The target is an HTH LytTR-type domain-containing protein from Lactobacillales.

Target sequence: MVRCRFEMDPQFSVAEPEVIVRADSKNIDIQDLIAYTEQYQNQLSSAKILPVKTNDQLIMLKAEAIILADIQQSTLLIYTVDGIFATSETLVHFAKRVDNINFIQISKHAYINLDHLLSLSDSFSGNMTATLSQNMKTDVSRKYVKSLMQHLGIK

Starting minibinder sequence: MAERVIRWLREAGLPELVDAFREIYAVGEPAYANVGGYMIQWVPDKRQVSVRDKDKAKWWQVRFPPDQ

In silico complex, binder last:
């Protein structure tokens, strides 16, 4: 039986708590428990609400709705399940606000949400084509292919 | 509804997107399509079309009132 307790520690903020699993060995059941706890953290990140300033309003985006973000000249375009939104925020700043390990860079100018990645296919130049939710397609630049594959656990 | 969006595409100077729009409209669910430097999305529940022109750094988003 798994026993849980809370222990107050001022060194850890409520936004970044620590979970320690104590057992006599790290067998498959303990590994599954750890994975389950990590899944909770991923679920919280997906529920995140992101205010985005457009020209005429402040919109509230759910992080889970974001498919792709790319910078086009000085305009950041955020492609979502519910439309395309434009803002002046930089790509780097936006990616930091999303703060999700599954929101990853695929080119100098773009990030994708891996929760929306459906498939990858080869391209002629060593690039890959990502097929995303709603059949959106975008290119993964050659320089970013290796890190994308490593993130997906593919060599 | 499709005819209203197609008319808008032509009036907006985007006739090359008409065939792609017919395809994504027929899906019946939200969908994107790429055509050249364009990307187009149709969201049926919102009666909303969104278009991005990569080459001219321009985008559109339009909602249409319901058919009667």
């Amino acid at each position: 039986m798994v026993r849980c307790r809370f222990e107050m520690d001022p060194q850890f903020s409520v936004a970044e708590p620590e979970v320690i699993v104590r057992a006599d060995s790290k067998n498959i059941d303990i590994q599954d428990l750890i994975a389950y706890t990590e899944q909770y953290q991923n679920q919280l990140s997906s529920a995140k609400i992101l205010p985005v300033k457009t020209n005429d309003q402040l919109i509230m985006l759910k992080a889970e709705a974001i498919i792709l973000a790319d910078i086009q000249q000085s305009t950041l375009l955020i492609y979502t399940v519910d439309g395309i939104f434009a803002t002046s925020e930089t790509l780097v700043h936006f990616a930091k606000r999303v703060d999700n390990i599954n929101f990853i860079q695929i080119s100098k100018h773009a990030y994708i949400n891996l929760d929306h990645l459906l498939s990858l296919s080869d391209s002629f130049s060593g690039n890959m084509t990502a097929t995303l939710s709603q059949n959106m397609k975008t290119d993964v630049s050659r320089k970013y292919v290796k890190s994308l594959m490593q993130h997906l656990g593919i060599k | 509804m499709a005819e209203r969006v197609i008319r808008w595409l032509r009036e907006a100077g985007l006739p090359e997107l008409v065939d792609a729009f017919r395809e994504i409209y027929a899906v019946g669910e939200p969908a994107y399509a790429n055509v050249g430097g364009y990307m187009i999305q149709w969201v049926p529940d919102k009666r909303q079309v969104s278009v991005r022109d990569k080459d001219k750094a321009k985008w559109w988003q339009v909602r249409f009132p319901p058919d009667q």

All structures and effects on binding described here are computed predictions, not measurements.

The first step makes the mutation S50I in the binder's third strand, and it is predicted to impair binding severely. In the starting design, the small S50 rests against target I84, whereas the isoleucine variant cannot be placed on the target with confidence. A branched side chain may simply need more room than this spot offers.

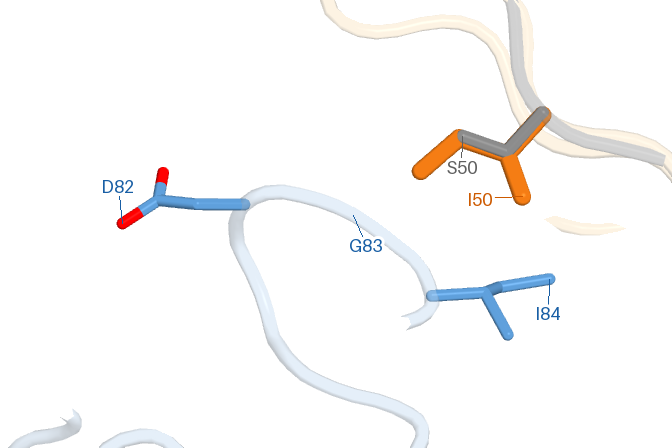
S50I overlaid on the earlier pose near target D82, G83 and I84, with the old side chain gray, the new one orange and target residues blue. In every panel, a dashed line is a polar contact in that particular model; the description keeps to bonds found in a majority of the models.

With the starting design still the running best, the loop mutation K54L leaves predicted binding about the same. Position 54 hydrogen-bonds to target Q72 through its backbone, which leucine does too. Nearby, binder D55 gains a backbone hydrogen bond to Q72, while binder A57 loses touch with it. The mutation is not kept.

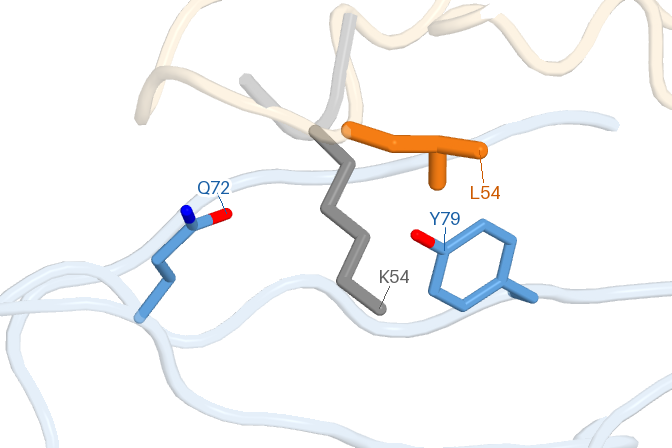
K54L beside target Q72 and Y79.

S50M comes next and is predicted to impair binding strongly. The serine's contact with target I84 gives way to an uncertain binding pose. Methionine is unbranched and flexible, so its failure suggests that size matters more here than branching.

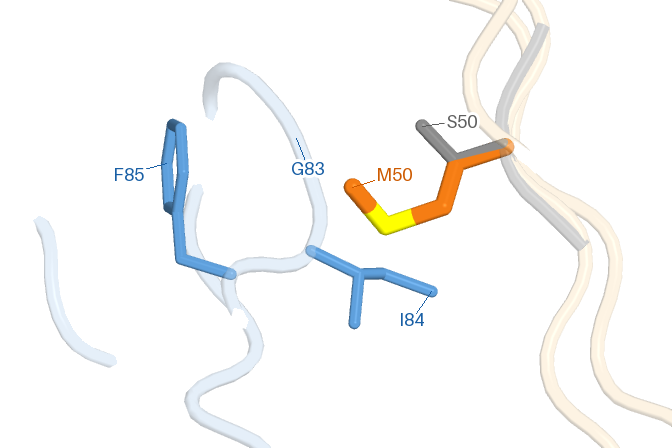
S50M overlaid on the earlier pose, with target G83, I84 and F85.

Predicted binding is essentially unchanged by R52Q, also in the third strand. The arginine forms a salt bridge with target D70, lies against L77 and Y79, and hydrogen-bonds to Y79. Glutamine retains only the L77 contact and the hydrogen bond, and binder K54 and A57 let go of target Q72. The salt bridge therefore seems to add little overall. The starting design stays the running best.

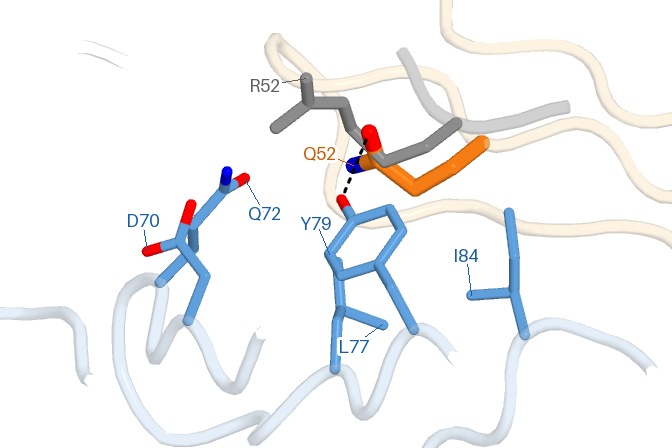
R52Q among target D70, Q72, L77, Y79 and I84.

In the first strand, Y32N is predicted to impair binding greatly. Y32 nestles among target Y79, I84, Q134 and M136, hydrogen-bonds to the backbone of T80, and pairs its own backbone with that of Q134. The variant has no reliable pose. Asparagine is polar too, but probably lacks the reach and broad ring surface that this site needs.

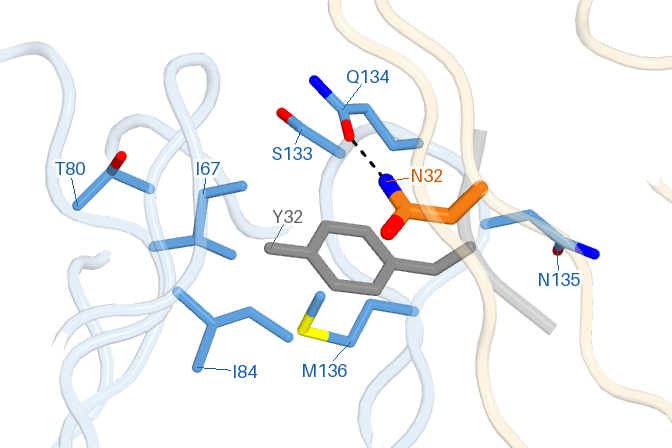
Y32N with target residues including T80, I84, Q134 and M136.

The mutation P30I brings a large predicted impairment of binding. P30 sits in a loop against target Q134, and with isoleucine the complex is no longer modelled confidently. Both residues offer nonpolar surface, so proline's compact shape or its restraint on the backbone may be what counts.

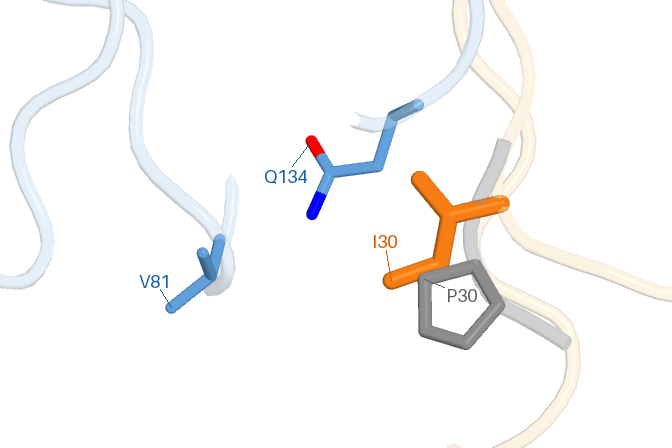
P30I next to target V81 and Q134.

In another binder loop, K46T is predicted to impair binding sharply. The lysine lies against target D82, and the threonine variant finds no dependable placement. A long, positively charged side chain plausibly suits this acidic neighbor better than a short, neutral one.

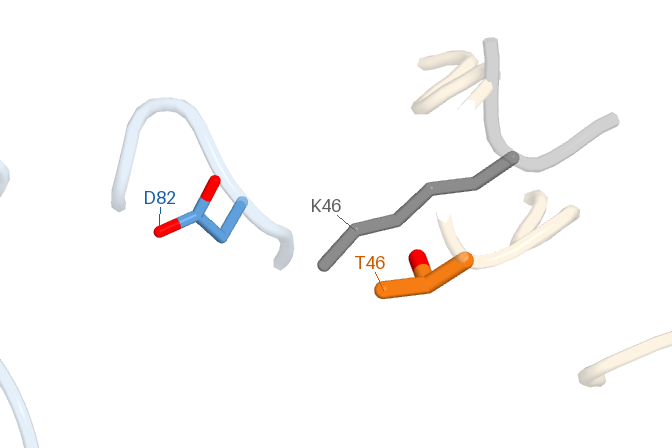
K46T alongside target D82.

R52K is predicted to impair binding. Lysine still touches target L77 and Y79, but trades the D70 salt bridge and the Y79 hydrogen bond for a hydrogen bond to Q72. Binder A57 also loses contact with target Q72 and Q73. Since glutamine gives up the salt bridge at no evident cost, that loss alone cannot explain the result, and preserving the charge is evidently no guarantee.

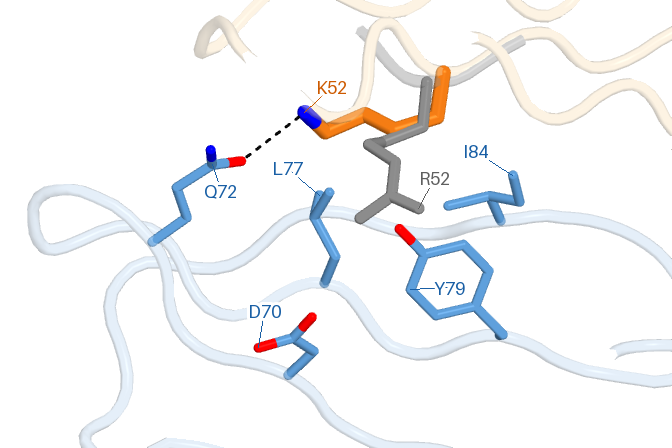
R52K with target D70, Q72, L77, Y79 and I84.

The next step, Q41L in the second strand, is predicted to impair binding severely. The glutamine hydrogen-bonds to the target backbone at T80, V81 and G83, and also to Q134. Leucine has similar bulk but no polar group to make these bonds, which probably explains why its pose is uncertain.

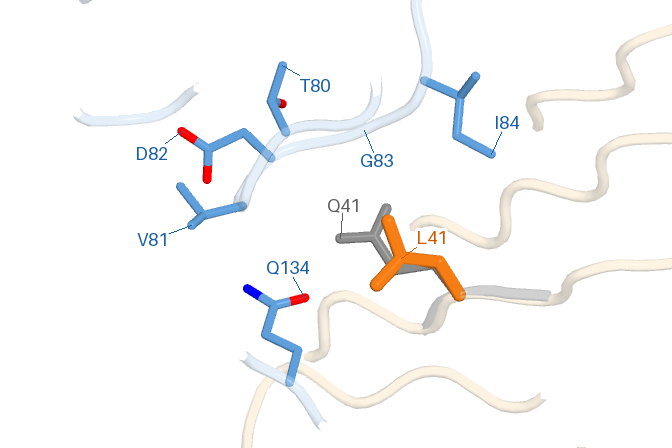
Q41L overlaid on the earlier pose, with target T80 through I84 and Q134.

With P30Y, binding is predicted to be greatly impaired. The proline's contact with target Q134 is again replaced by no trustworthy arrangement. An aromatic ring serves no better than isoleucine, consistent with a need for proline's particular geometry.

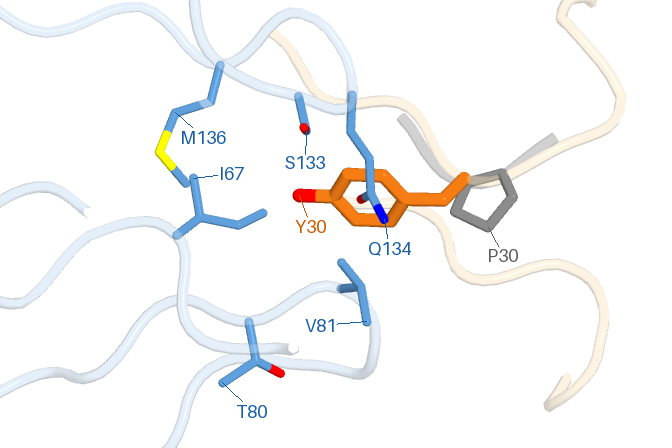
P30Y overlaid on the earlier pose, with target residues including V81, Q134 and M136.

N34M, in the first strand, is predicted to improve binding. The asparagine hydrogen-bonds to the backbone of target K137, yet methionine makes no lasting contact with the target. Elsewhere, binder K56 takes over the salt bridge to target D70 from R52 and settles against target Q72, which binder K54 and A57 release. These shifts do not clearly explain the gain. The N34M design becomes the running best.

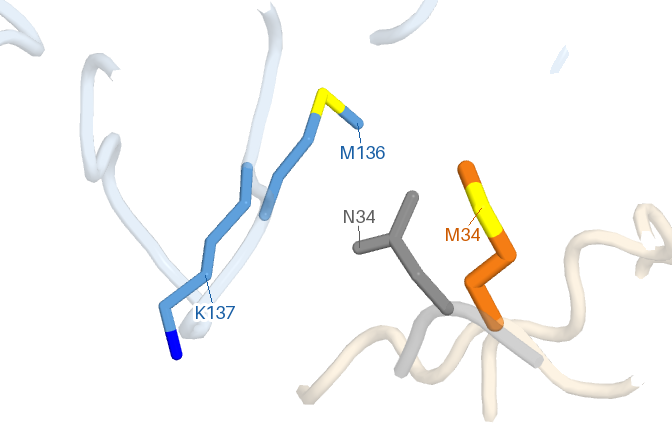
N34M near target M136 and K137.

On this new background, S50I is again predicted to impair binding severely. S50 still touches target I84 in the running best, and isoleucine again leaves the pose unresolved. N34M does not appear to relieve the crowding.

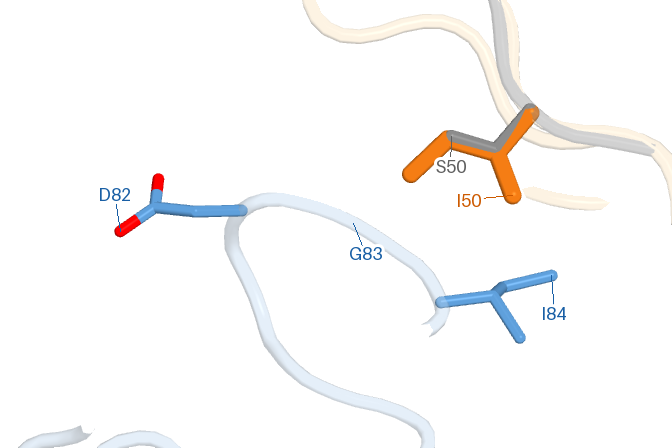
S50I overlaid on the earlier design's pose, beside target D82, G83 and I84.

A large impairment of binding is also predicted for S50F. Where serine fits against target I84, phenylalanine yields no convincing complex. Branched, flexible and aromatic replacements all fare alike, pointing to limited space, although each also removes the serine's hydroxyl.

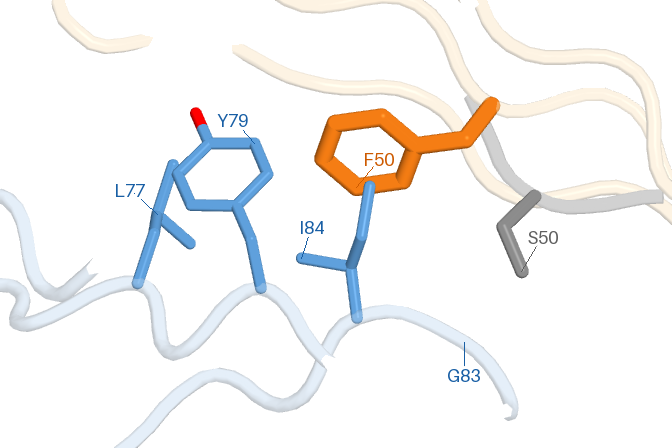
S50F among target L77, Y79, G83 and I84.

In the fourth strand, W59V is predicted to improve binding greatly. The tryptophan of the running best lies against target N55 and A86, while valine instead meets I84, joining binder Y32 and S50 around that residue. Binder K46 also gains a salt bridge to target D82. Valine is well suited to strands, and its smaller size may let the sheet seat more snugly. W59V is carried forward with N34M.

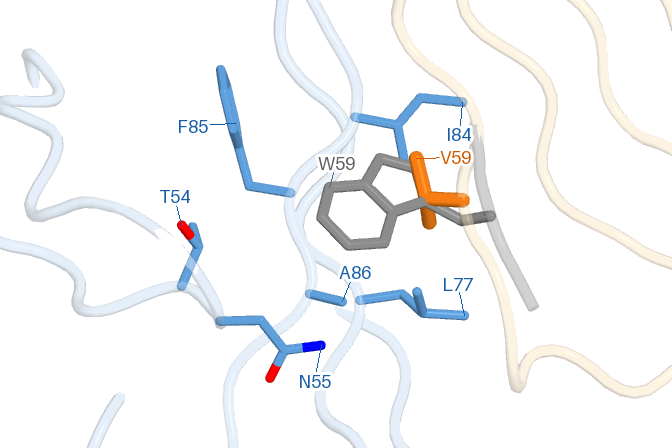
W59V with target residues including N55, L77, I84 and A86.

V43T, in the second strand of this double mutant, is predicted to impair binding. Valine and threonine both only graze target V81 and D82, so the contacts do not account for the difference. One possibility is that swapping a methyl for a hydroxyl puts a polar group where it has no partner.

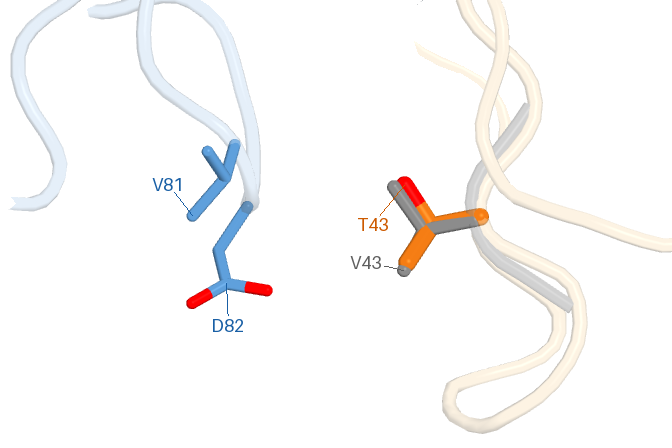
V43T beside target V81 and D82.

The mutation Q41N is predicted to impair binding strongly. Asparagine keeps the hydrogen bond to target Q134 but loses those to the backbone of T80, V81 and G83. Binder Y32 gains a hydrogen bond to the target G83 backbone and binder Q61 meets target F85, without making up the deficit. The amide is the same but its tether is one carbon shorter, so, taken with Q41L, this suggests that both polarity and reach are needed.

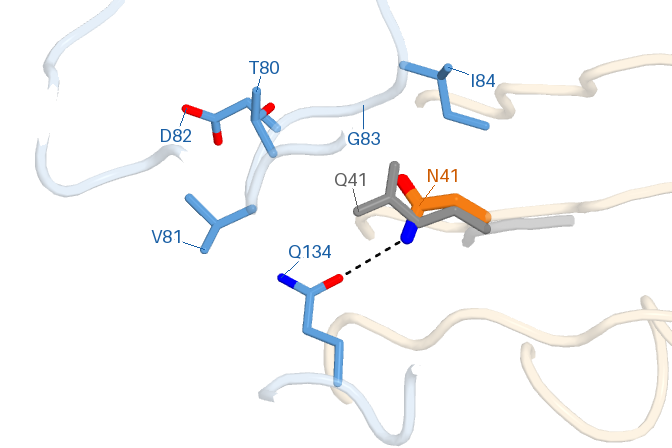
Q41N with target T80 through I84 and Q134.

For P30N, the prediction is impaired binding. Asparagine preserves the contact with target Q134 and adds a hydrogen bond to the V81 backbone, while the backbone of binder D55 gains one to target Q73. Extra hydrogen bonds need not make a better design, and here they may fail to repay the loss of proline's hold on the loop.

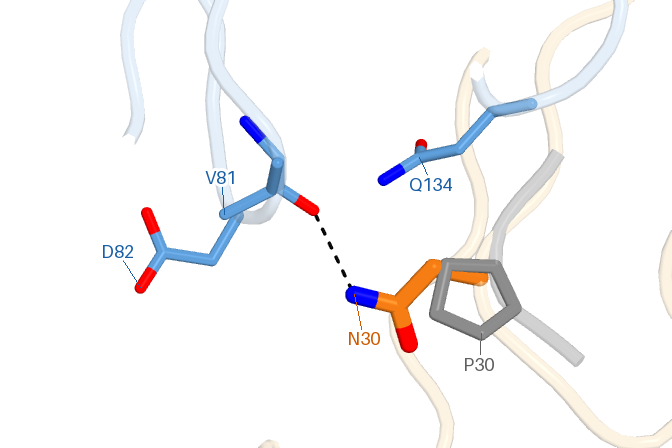
P30N near target V81, D82 and Q134.

R52A is predicted to improve binding and is kept. In the design carrying N34M and W59V, the arginine touches target L77 and Y79 and hydrogen-bonds to Y79, but no longer pairs with D70. Alanine gives up L77 and the hydrogen bond, and sits against Y79 and I84. It may offer nonpolar contact without the cost of confining a long polar side chain, a cost that glutamine and lysine would still pay. Those two were tried in the starting design, however, so the comparison is indirect.

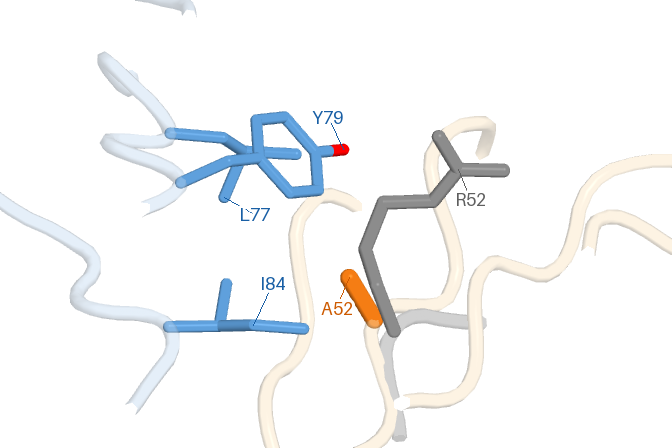
R52A with target L77, Y79 and I84.

The best design overall combines N34M, W59V and R52A, which together are predicted to improve binding greatly over the start.

Final sequence: MAERVIRWLREAGLPELVDAFREIYAVGEPAYAMVGGYMIQWVPDKRQVSVADKDKAKVWQVRFPPDQ

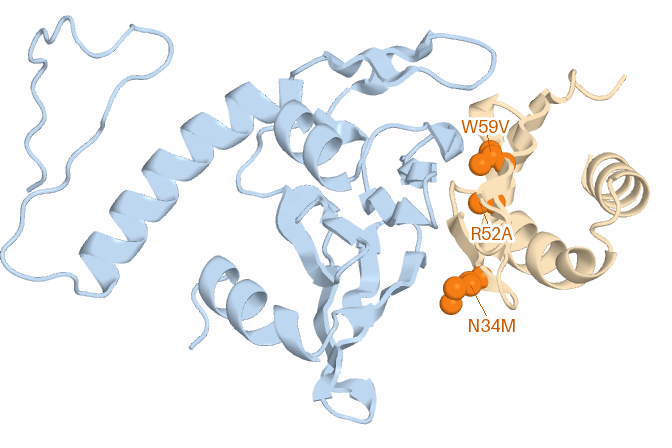
The whole final complex, with the target pale blue, the binder pale orange and side chains that differ from the start as orange spheres.

The predictions favor a binder whose sheet covers target Y79 and I84 and hydrogen-bonds to the target backbone from T80 to I84. Binder Y32 and Q41 appear to carry this interface, the first with a hydroxyl-bearing aromatic ring and the second with an amide long enough to reach the backbone. Binder Q48 and Q61 also bond to that backbone and M39 touches target Y79, though none of these is varied. Around them, the binder does best with proline at 30 against target Q134, and with nonpolar valine at 43 and positively charged lysine at 46 beside target D82.

Facing target I84, small side chains are favored: serine at binder position 50, alanine at 52 and valine at 59. Methionine is preferred to asparagine at 34, for reasons that remain unclear. The predictions argue against adding bulk at 50, replacing P30, shortening Y32, Q41 or K46, removing the amide at 41, or introducing a hydroxyl at 43.